# Designing an antibody against YmgB/AriR

The target is the biofilm development protein YmgB/AriR from an unclassified Enterobacter.

Target sequence: MENNAALPSHSYQNHLYALEAEKQIISDITRELRKIKSFVTNKDIILALIHCIEQEKDALRNDIYRRALEQVVQRTPDDI

Starting Fv, with heavy chain (HC) and light chain (LC) each numbered sequentially: VH: QVQLVESGPEMRKPGESLKISCKTSGYSFNLDWIAWVRQLPGKGLQWMGIIHPGDGETRYHPSVQGHVTMSTDSSLTTAYLQWSSLKASDTGIYYCARALQISPSYFIFGSWGQGTLVTVSS VL: DIQLTQSPDSLAVSLGERATINCKSSQSLYNSQFDDNDLAWYQHKSGQPPKLLFFWVSHRASGVSDRFSGSGSGTDFTLTIDNLQAEDVALYYCQHTYTLPTNFGQGTKLEIK

Computed backbone of the complex, before any changes:
């Protein structure tokens, strides 16, 4: 995990590690995207997650998508 | 459903204090930034600042730094915008918005409050 | 500090025609990390909160009509509204969050001719 000086590295955000549900959602999205794209980027996954967040009315599932988005946004630079 | 509900219209005189609120629901309050955006009479939208409820980090537009204070109360899932001393030039409509971070440097404001009219006149 | 200049300031277009709104940035908004530009468009109708239309230039937000499209790169961006409808009467703003402070353009008022 890479720490940024601007992030509270000992904080709330570090304790929100990827849960198994968030990892599974990212995997499922990647698999669905592979059906129509030969190469899936982090941007592709982010776009799909934004759509899920916009559409999901259940607060618990919305939070899972949101946490998955944070995970993808905060990991390594842009190319998968 | 994500909702942001702002407090009602306010009338004040110059020099008075004011605190307006933005009550959120439908998502985990501490996960996303809240942005404040105003529209002054005859002007466009102006970003005022952004606050992260989870850790209290704030960033203000230089034009309002020192003039306004943003804060949150996580137990009430509510963001606040506060003046200690209003000016007539503060008259305008004030919006809160959920700021979704979609890249390390990029935020989108996808869900907005209905706006609070603040009128400051002698 | 990045400035956004919209043109025109106001625009009157007949129903069913095409409206075109331009946004020019004082510097490039291109982000090589995501191979896109950090430029969004918002619609602000009288008596309603602003509504996100596009982010990353051309990526449509939920609930935005296919009559709208966003394009451009670098410093020059365009919002296009085809087959203009009465409900499209609004102020339109471009916005960047490439750096803080984020800024909106001055806005473009769209009216029915």
């Amino acid at each position: 995990m890479e720490n940024n000086a601007a992030l509270p590295s000992h904080s709330y955000q570090n304790h929100l590690y990827a849960l198994e549900a968030e990892k599974q959602i990212i995997s499922d999205i990647t698999r669905e995207l592979r059906k129509i794209k030969s190469f899936v980027t982090n941007k592709d996954i982010i776009l799909a997650l934004i759509h899920c967040i916009e559409q999901e009315k259940d607060a618990l599932r919305n939070d899972i998508y949101r946490r998955a988005l944070e995970q993808v946004v905060q990991r390594t630079p842009d190319d998968i | 459903q994500v909702q942001l509900v702002e407090s009602g219209p306010e009338m004040r005189k110059p020099g008075e204090s004011l605190k307006i609120s933005c009550k959120t629901s439908g998502y985990s309050f501490n996960l996303d930034w809240i942005a404040w955006v105003r529209q002054l009479p005859g002007k466009g939208l102006q970003w005022m600042g952004i606050i992260h409820p989870g850790d209290g980090e704030t960033r203000y537009h230089p034009s309002v730094q020192g003039h306004v204070t943003m804060s949150t109360d996580s137990s009430l899932t509510t963001a606040y915008l506060q003046w200690s001393s209003l000016k007539a030039s503060d008259t305008g409509i004030y919006y809160c918005a959920r700021a979704l971070q979609i890249s390390p440097s990029y935020f989108i404001f996808g869900s907005w409050g209905q706006g609070t009219l603040v009128t400051v006149s002698s | 500090d990045i400035q956004l200049t919209q043109s025109p300031d106001s625009l009157a277009v007949s129903l069913g025609e095409r409206a075109t709104i331009n946004c020019k940035s004082s510097q490039s908004l291109y982000n090589s990390q995501f191979d896109d530009n950090d430029l969004a468009w918002y619609q602000h109708k009288s008596g309603q909160p602003p509504k996100l239309l596009f982010f990353w230039v051309s990526h449509r937000a939920s609930g935005v009509s296919d009559r709208f499209s966003g394009s451009g790169s670098g410093t020059d961006f365009t919002l296009t509204i085809d087959n203009l409808q009465a409900e499209d009467v609004a102020l339109y703003y471009c916005q960047h969050t490439y750096t803080l402070p984020t800024n909106f353009g001055q806005g473009t008022k769209l009216e029915i001719k």

All structures and effects on binding here are computational judgments drawn from predicted interfaces, not measurements.

## HC L31K + HC I102R

What happens when two hydrophobic loop residues become positively charged? Computed binding drops sharply, with no reliable pose. In the starting design, HC L31 lies against target R66 and R67, and HC I102 rests on target I50. Charge repulsion at the first site or a buried charge at the second could be responsible.

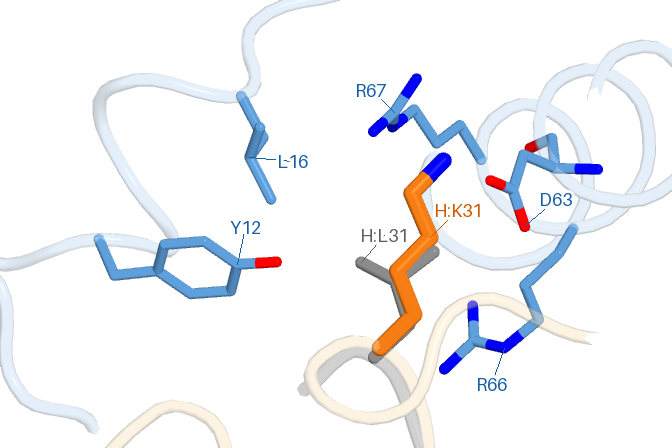
HC L31K laid onto the earlier pose near target D63, R66 and R67, with the old side chain gray, the new one orange and the target blue. Only one of the repeated predictions is pictured each time, with dashes for its possible hydrogen bonds; the description keeps to bonds found in a majority of the models.

## HC I102L

Can leucine stand in for isoleucine in CDR-H3? The variant is predicted to weaken binding. The leucine still meets target I50, but hydrogen bonds from HC Q1 to target K57 and from HC L31 to target R66 disappear, while packing shifts elsewhere. The position of the side chain's branch may affect how the antibody sits.

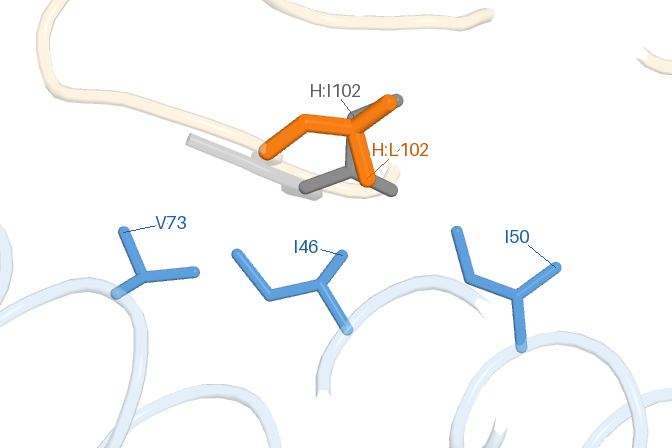
HC I102L with target I46, I50 and V73.

## LC Q33E

What does an acid do at this CDR-L1 position? Predicted affinity is about the same, and the working design stays. The glutamine lies against target P77 and D78, whereas the glutamate only grazes P77, suggesting that this packing contributes little.

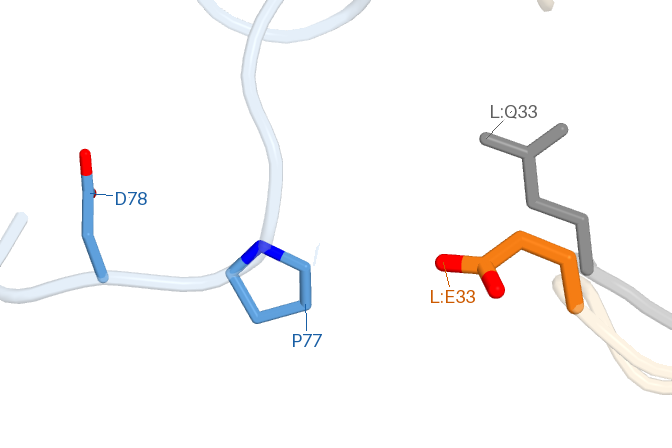
LC Q33E with target P77 and D78.

## HC N30Y + LC D35H + LC D36N

How do these replacements in CDR-H1 and CDR-L1 fare? The modelled interface deteriorates badly, leaving the pose uncertain. Originally, HC N30 has no stable contact, LC D35 brushes target K43, and LC D36 forms a salt bridge with it. Removing both acids near that lysine is a plausible cause, although the tyrosine may contribute.

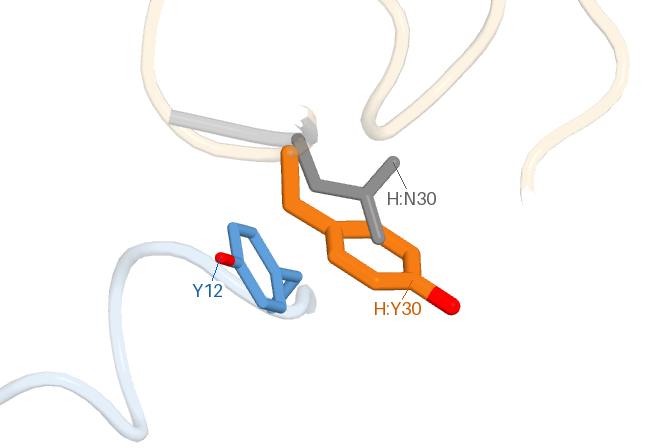
HC N30Y laid onto the earlier pose near target Y12.

## HC I108V + LC Q33R + LC S62T

What follows from changing CDR-H3, CDR-L1 and CDR-L2 together? The variant ranks far lower and yields no dependable pose. HC I108 is marginal to target I50, LC Q33 contacts target P77 and D78, and LC S62 hydrogen-bonds to target E54 and Q55. Threonine's extra methyl might disturb those bonds, but the effects cannot be separated.

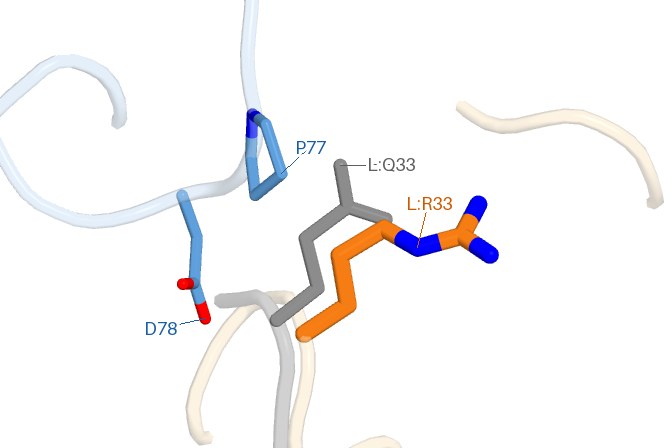
LC Q33R laid onto the earlier pose near target P77 and D78.

## HC S105R

What does a long, basic side chain do here in CDR-H3? It is predicted to strengthen binding, and the variant becomes the working design. The serine makes no lasting contact, but arginine forms salt bridges with target D78 and D79 and packs against D78 and I80. LC S32 also gains hydrogen bonds to target D79. Arginine's reach and charge appear well suited to this acidic tail.

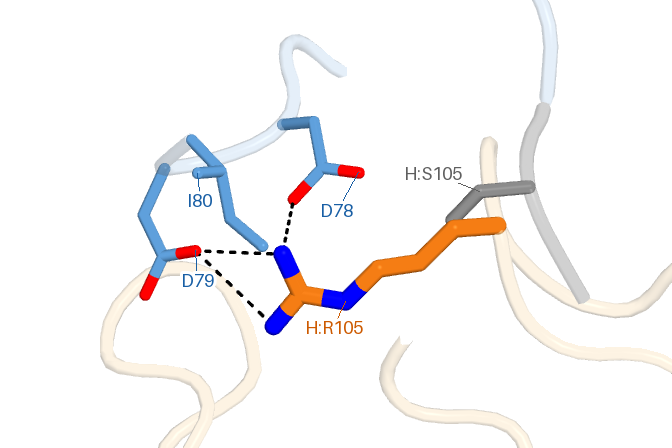
HC S105R with target D78, D79 and I80.

## HC I102L + LC Y98G

How does the leucine fare alongside a glycine in CDR-L3? Predicted affinity is much lower, and no pose is convincing. In the working design, HC I102 contacts target I50 and LC Y98 contacts target I80. Leucine alone was unfavorable earlier, and removing the aromatic ring probably adds to the cost.

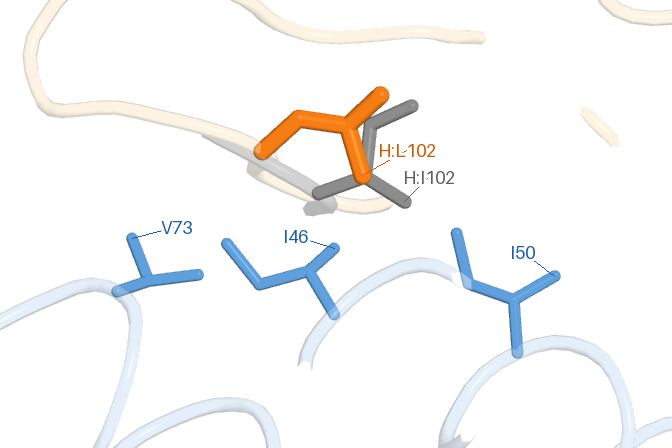
HC I102L with target I46, I50 and V73.

## HC P104A + LC H59M + LC A61N

What comes of one CDR-H3 and two CDR-L2 replacements? Computed binding holds roughly steady, and none is carried forward. HC A104 packs against target D78 as proline did, LC M59 keeps the histidine's contact with target L47, and LC N61, like alanine, hardly reaches target E54. These positions seem to tolerate some variety.

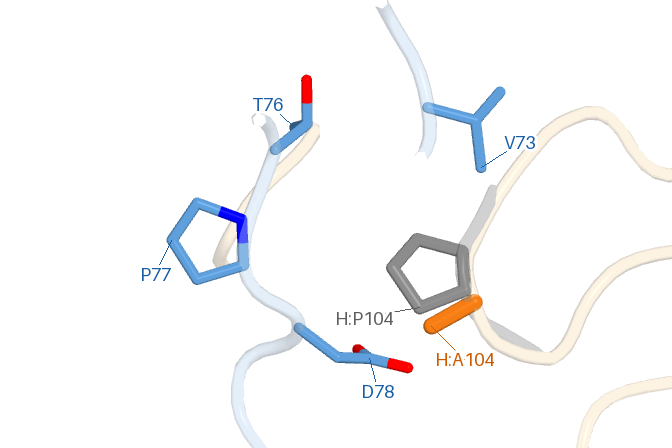
HC P104A with target V73, T76, P77 and D78.

## LC W56S

What if this CDR-L2 tryptophan becomes serine? Computed binding falls steeply, with no trustworthy pose. The tryptophan covers target K43, I46 and L47. Serine is too small and polar to replace that broad surface, so this single replacement points to LC W56 as an anchor.

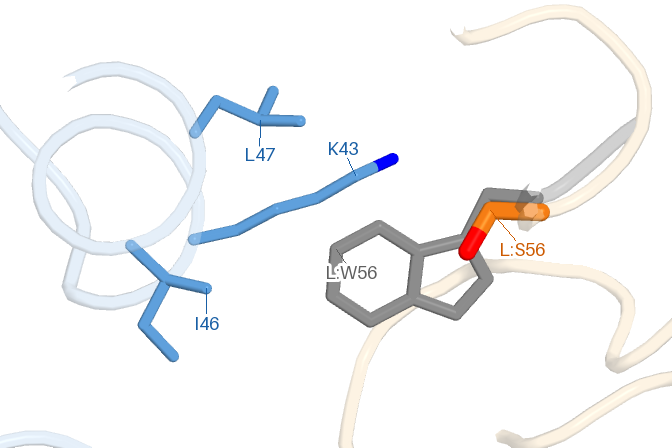
LC W56S laid onto the earlier pose near target K43, I46 and L47.

## HC L31T

How does threonine compare with leucine in CDR-H1? The variant ranks about level and is not kept. Threonine retains the packing and backbone hydrogen bond with target R66 but gives up contact with target D63 and R67. HC S28 trades a backbone bond to target D63 for packing, and HC R98 gains a hydrogen bond to target N62. These changes may offset one another.

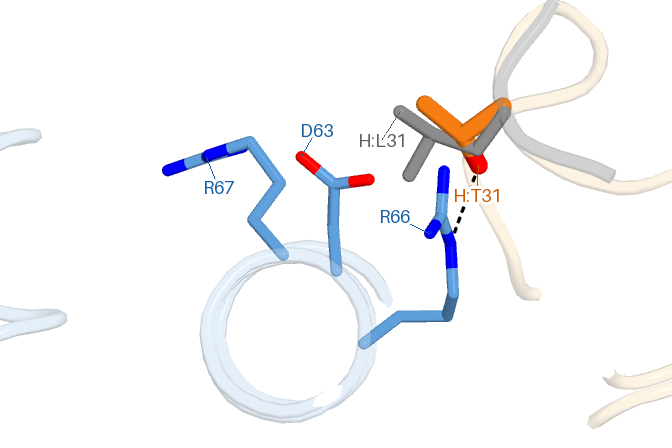
HC L31T with target D63, R66 and R67.

## LC D36K + LC Y98L

What happens with a charge reversal in CDR-L1 and a leucine in CDR-L3? The pair is predicted to weaken binding greatly, and the pose becomes unreliable. Lysine replaces the LC D36 salt bridge partner of target K43 with a like charge, while leucine removes the ring resting on target I80. Both positions also change in other poorly ranked variants, but neither is tested alone.

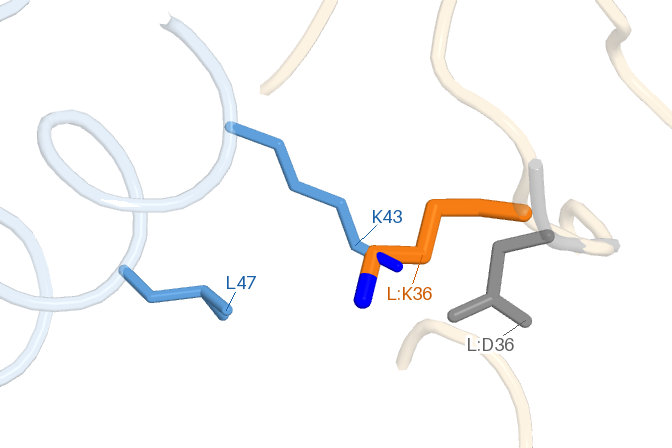
LC D36K laid onto the earlier pose near target K43 and L47.

## HC L100Q

Can glutamine take this leucine's place in CDR-H3? The modelled interface deteriorates severely, with no credible pose. HC L100 nestles against target I53 and L69. An amide there would probably shed water without finding hydrogen-bond partners, suggesting that the site needs a nonpolar side chain.

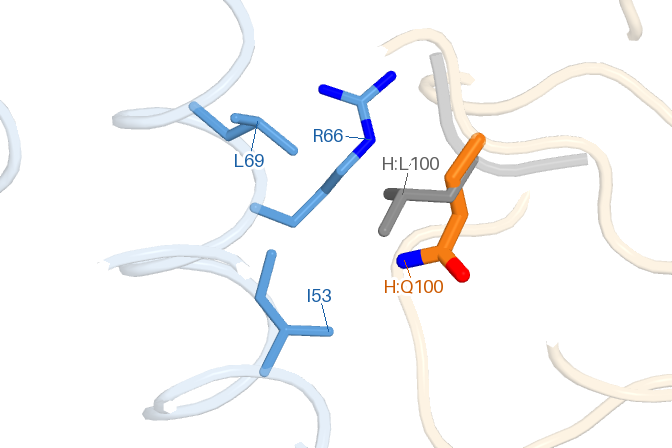
HC L100Q laid onto the earlier pose near target I53, R66 and L69.

## HC I102L + HC S103F + LC F55Q

How do two CDR-H3 replacements combine with one in the framework? The variant ranks much lower, and its placement is uncertain. HC I102 and LC F55 both pack on target I50, LC F55 also covers target L47, and HC S103 skims target V73. Disrupting the hydrophobic contacts could explain the result, as could crowding by the new phenylalanine.

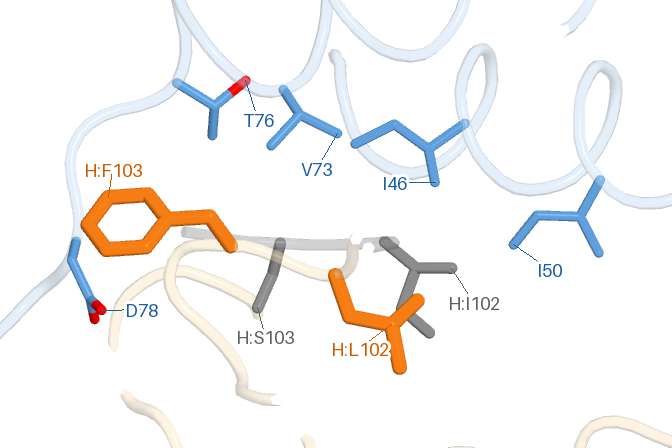
HC S103F and HC I102L laid onto the earlier pose near target I46, I50, V73, T76 and D78.

## HC Q101R + LC A61R

What do arginines in CDR-H3 and CDR-L2 do? Predicted affinity is higher, and both enter the working design. The original residues make only glancing contacts. HC R101 now forms a salt bridge with target E70 and packs on target V73, while LC R61 forms one with target E54. LC S62 adds a hydrogen bond to that same glutamate. Both arginines find complementary charges, though their separate contributions are unknown.

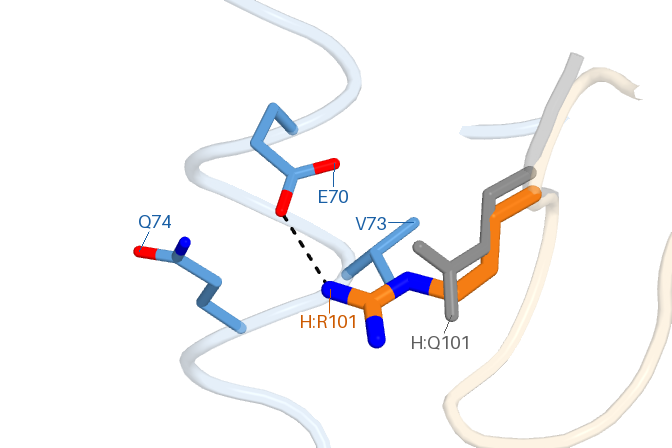
HC Q101R with target E70, V73 and Q74.

## HC D32G + HC R98Q + HC P104Q

What results from replacing two charged residues and a proline in the HC loops? Computed binding goes up, and all three are kept. HC D32G gives up a salt bridge with target R66, but HC R98Q swaps a like charge beside that arginine for a hydrogen bond. HC Q104 keeps the proline's contact with target D78 and hydrogen-bonds to the backbone of target V73, Q74 and T76. Less repulsion and the new bonds may outweigh the lost bridge, but no replacement is isolated.

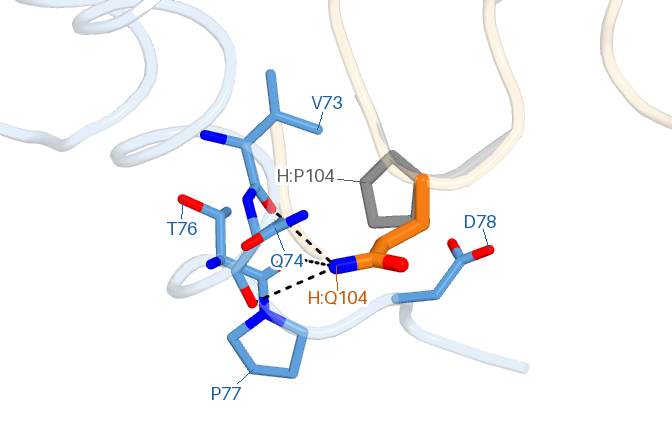
HC P104Q with target V73, Q74, T76, P77 and D78.

## What this target wants from a binder

The best design carries HC D32G + HC R98Q + HC Q101R + HC P104Q + HC S105R + LC A61R. It ranks far above the start, with a confidently predicted interface.

Final sequence: VH: QVQLVESGPEMRKPGESLKISCKTSGYSFNLGWIAWVRQLPGKGLQWMGIIHPGDGETRYHPSVQGHVTMSTDSSLTTAYLQWSSLKASDTGIYYCAQALRISQRYFIFGSWGQGTLVTVSS VL: DIQLTQSPDSLAVSLGERATINCKSSQSLYNSQFDDNDLAWYQHKSGQPPKLLFFWVSHRRSGVSDRFSGSGSGTDFTLTIDNLQAEDVALYYCQHTYTLPTNFGQGTKLEIK

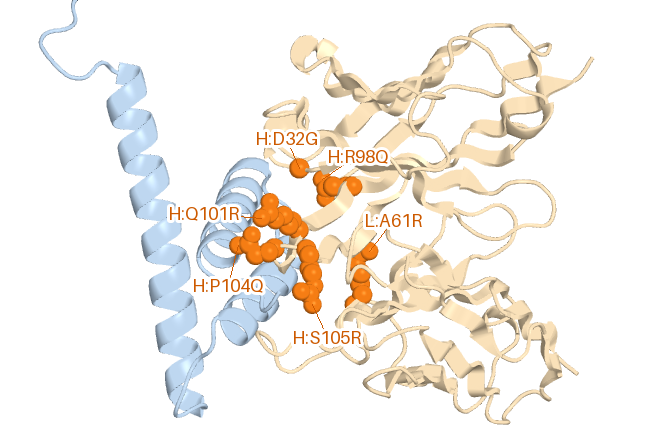
The whole final complex, with the target pale blue, the binder pale orange and side chains that differ from the start as orange spheres.

The predictions favor a hydrophobic center against the target's helices: tryptophan at LC 56 over target K43, I46 and L47, leucine at HC 100 against target I53 and L69, and isoleucine at HC 102 on target I50. With less direct evidence, they also favor keeping LC F55, LC Y98 and the LC D36 salt bridge to target K43.

Around that center, they favor arginines facing target acids, most clearly HC R105 at target D78 and D79, and jointly HC R101 and LC R61 at target E70 and E54. Glutamines at HC 98 and HC 104, introduced together with HC G32, offer hydrogen bonds to target R66 and the target backbone.

The predictions disfavor shrinking the central side chains or making them polar, and even swapping HC I102 for leucine. Positive charges facing target K43, R66 or R67 also look unfavorable, though that evidence comes from combined replacements.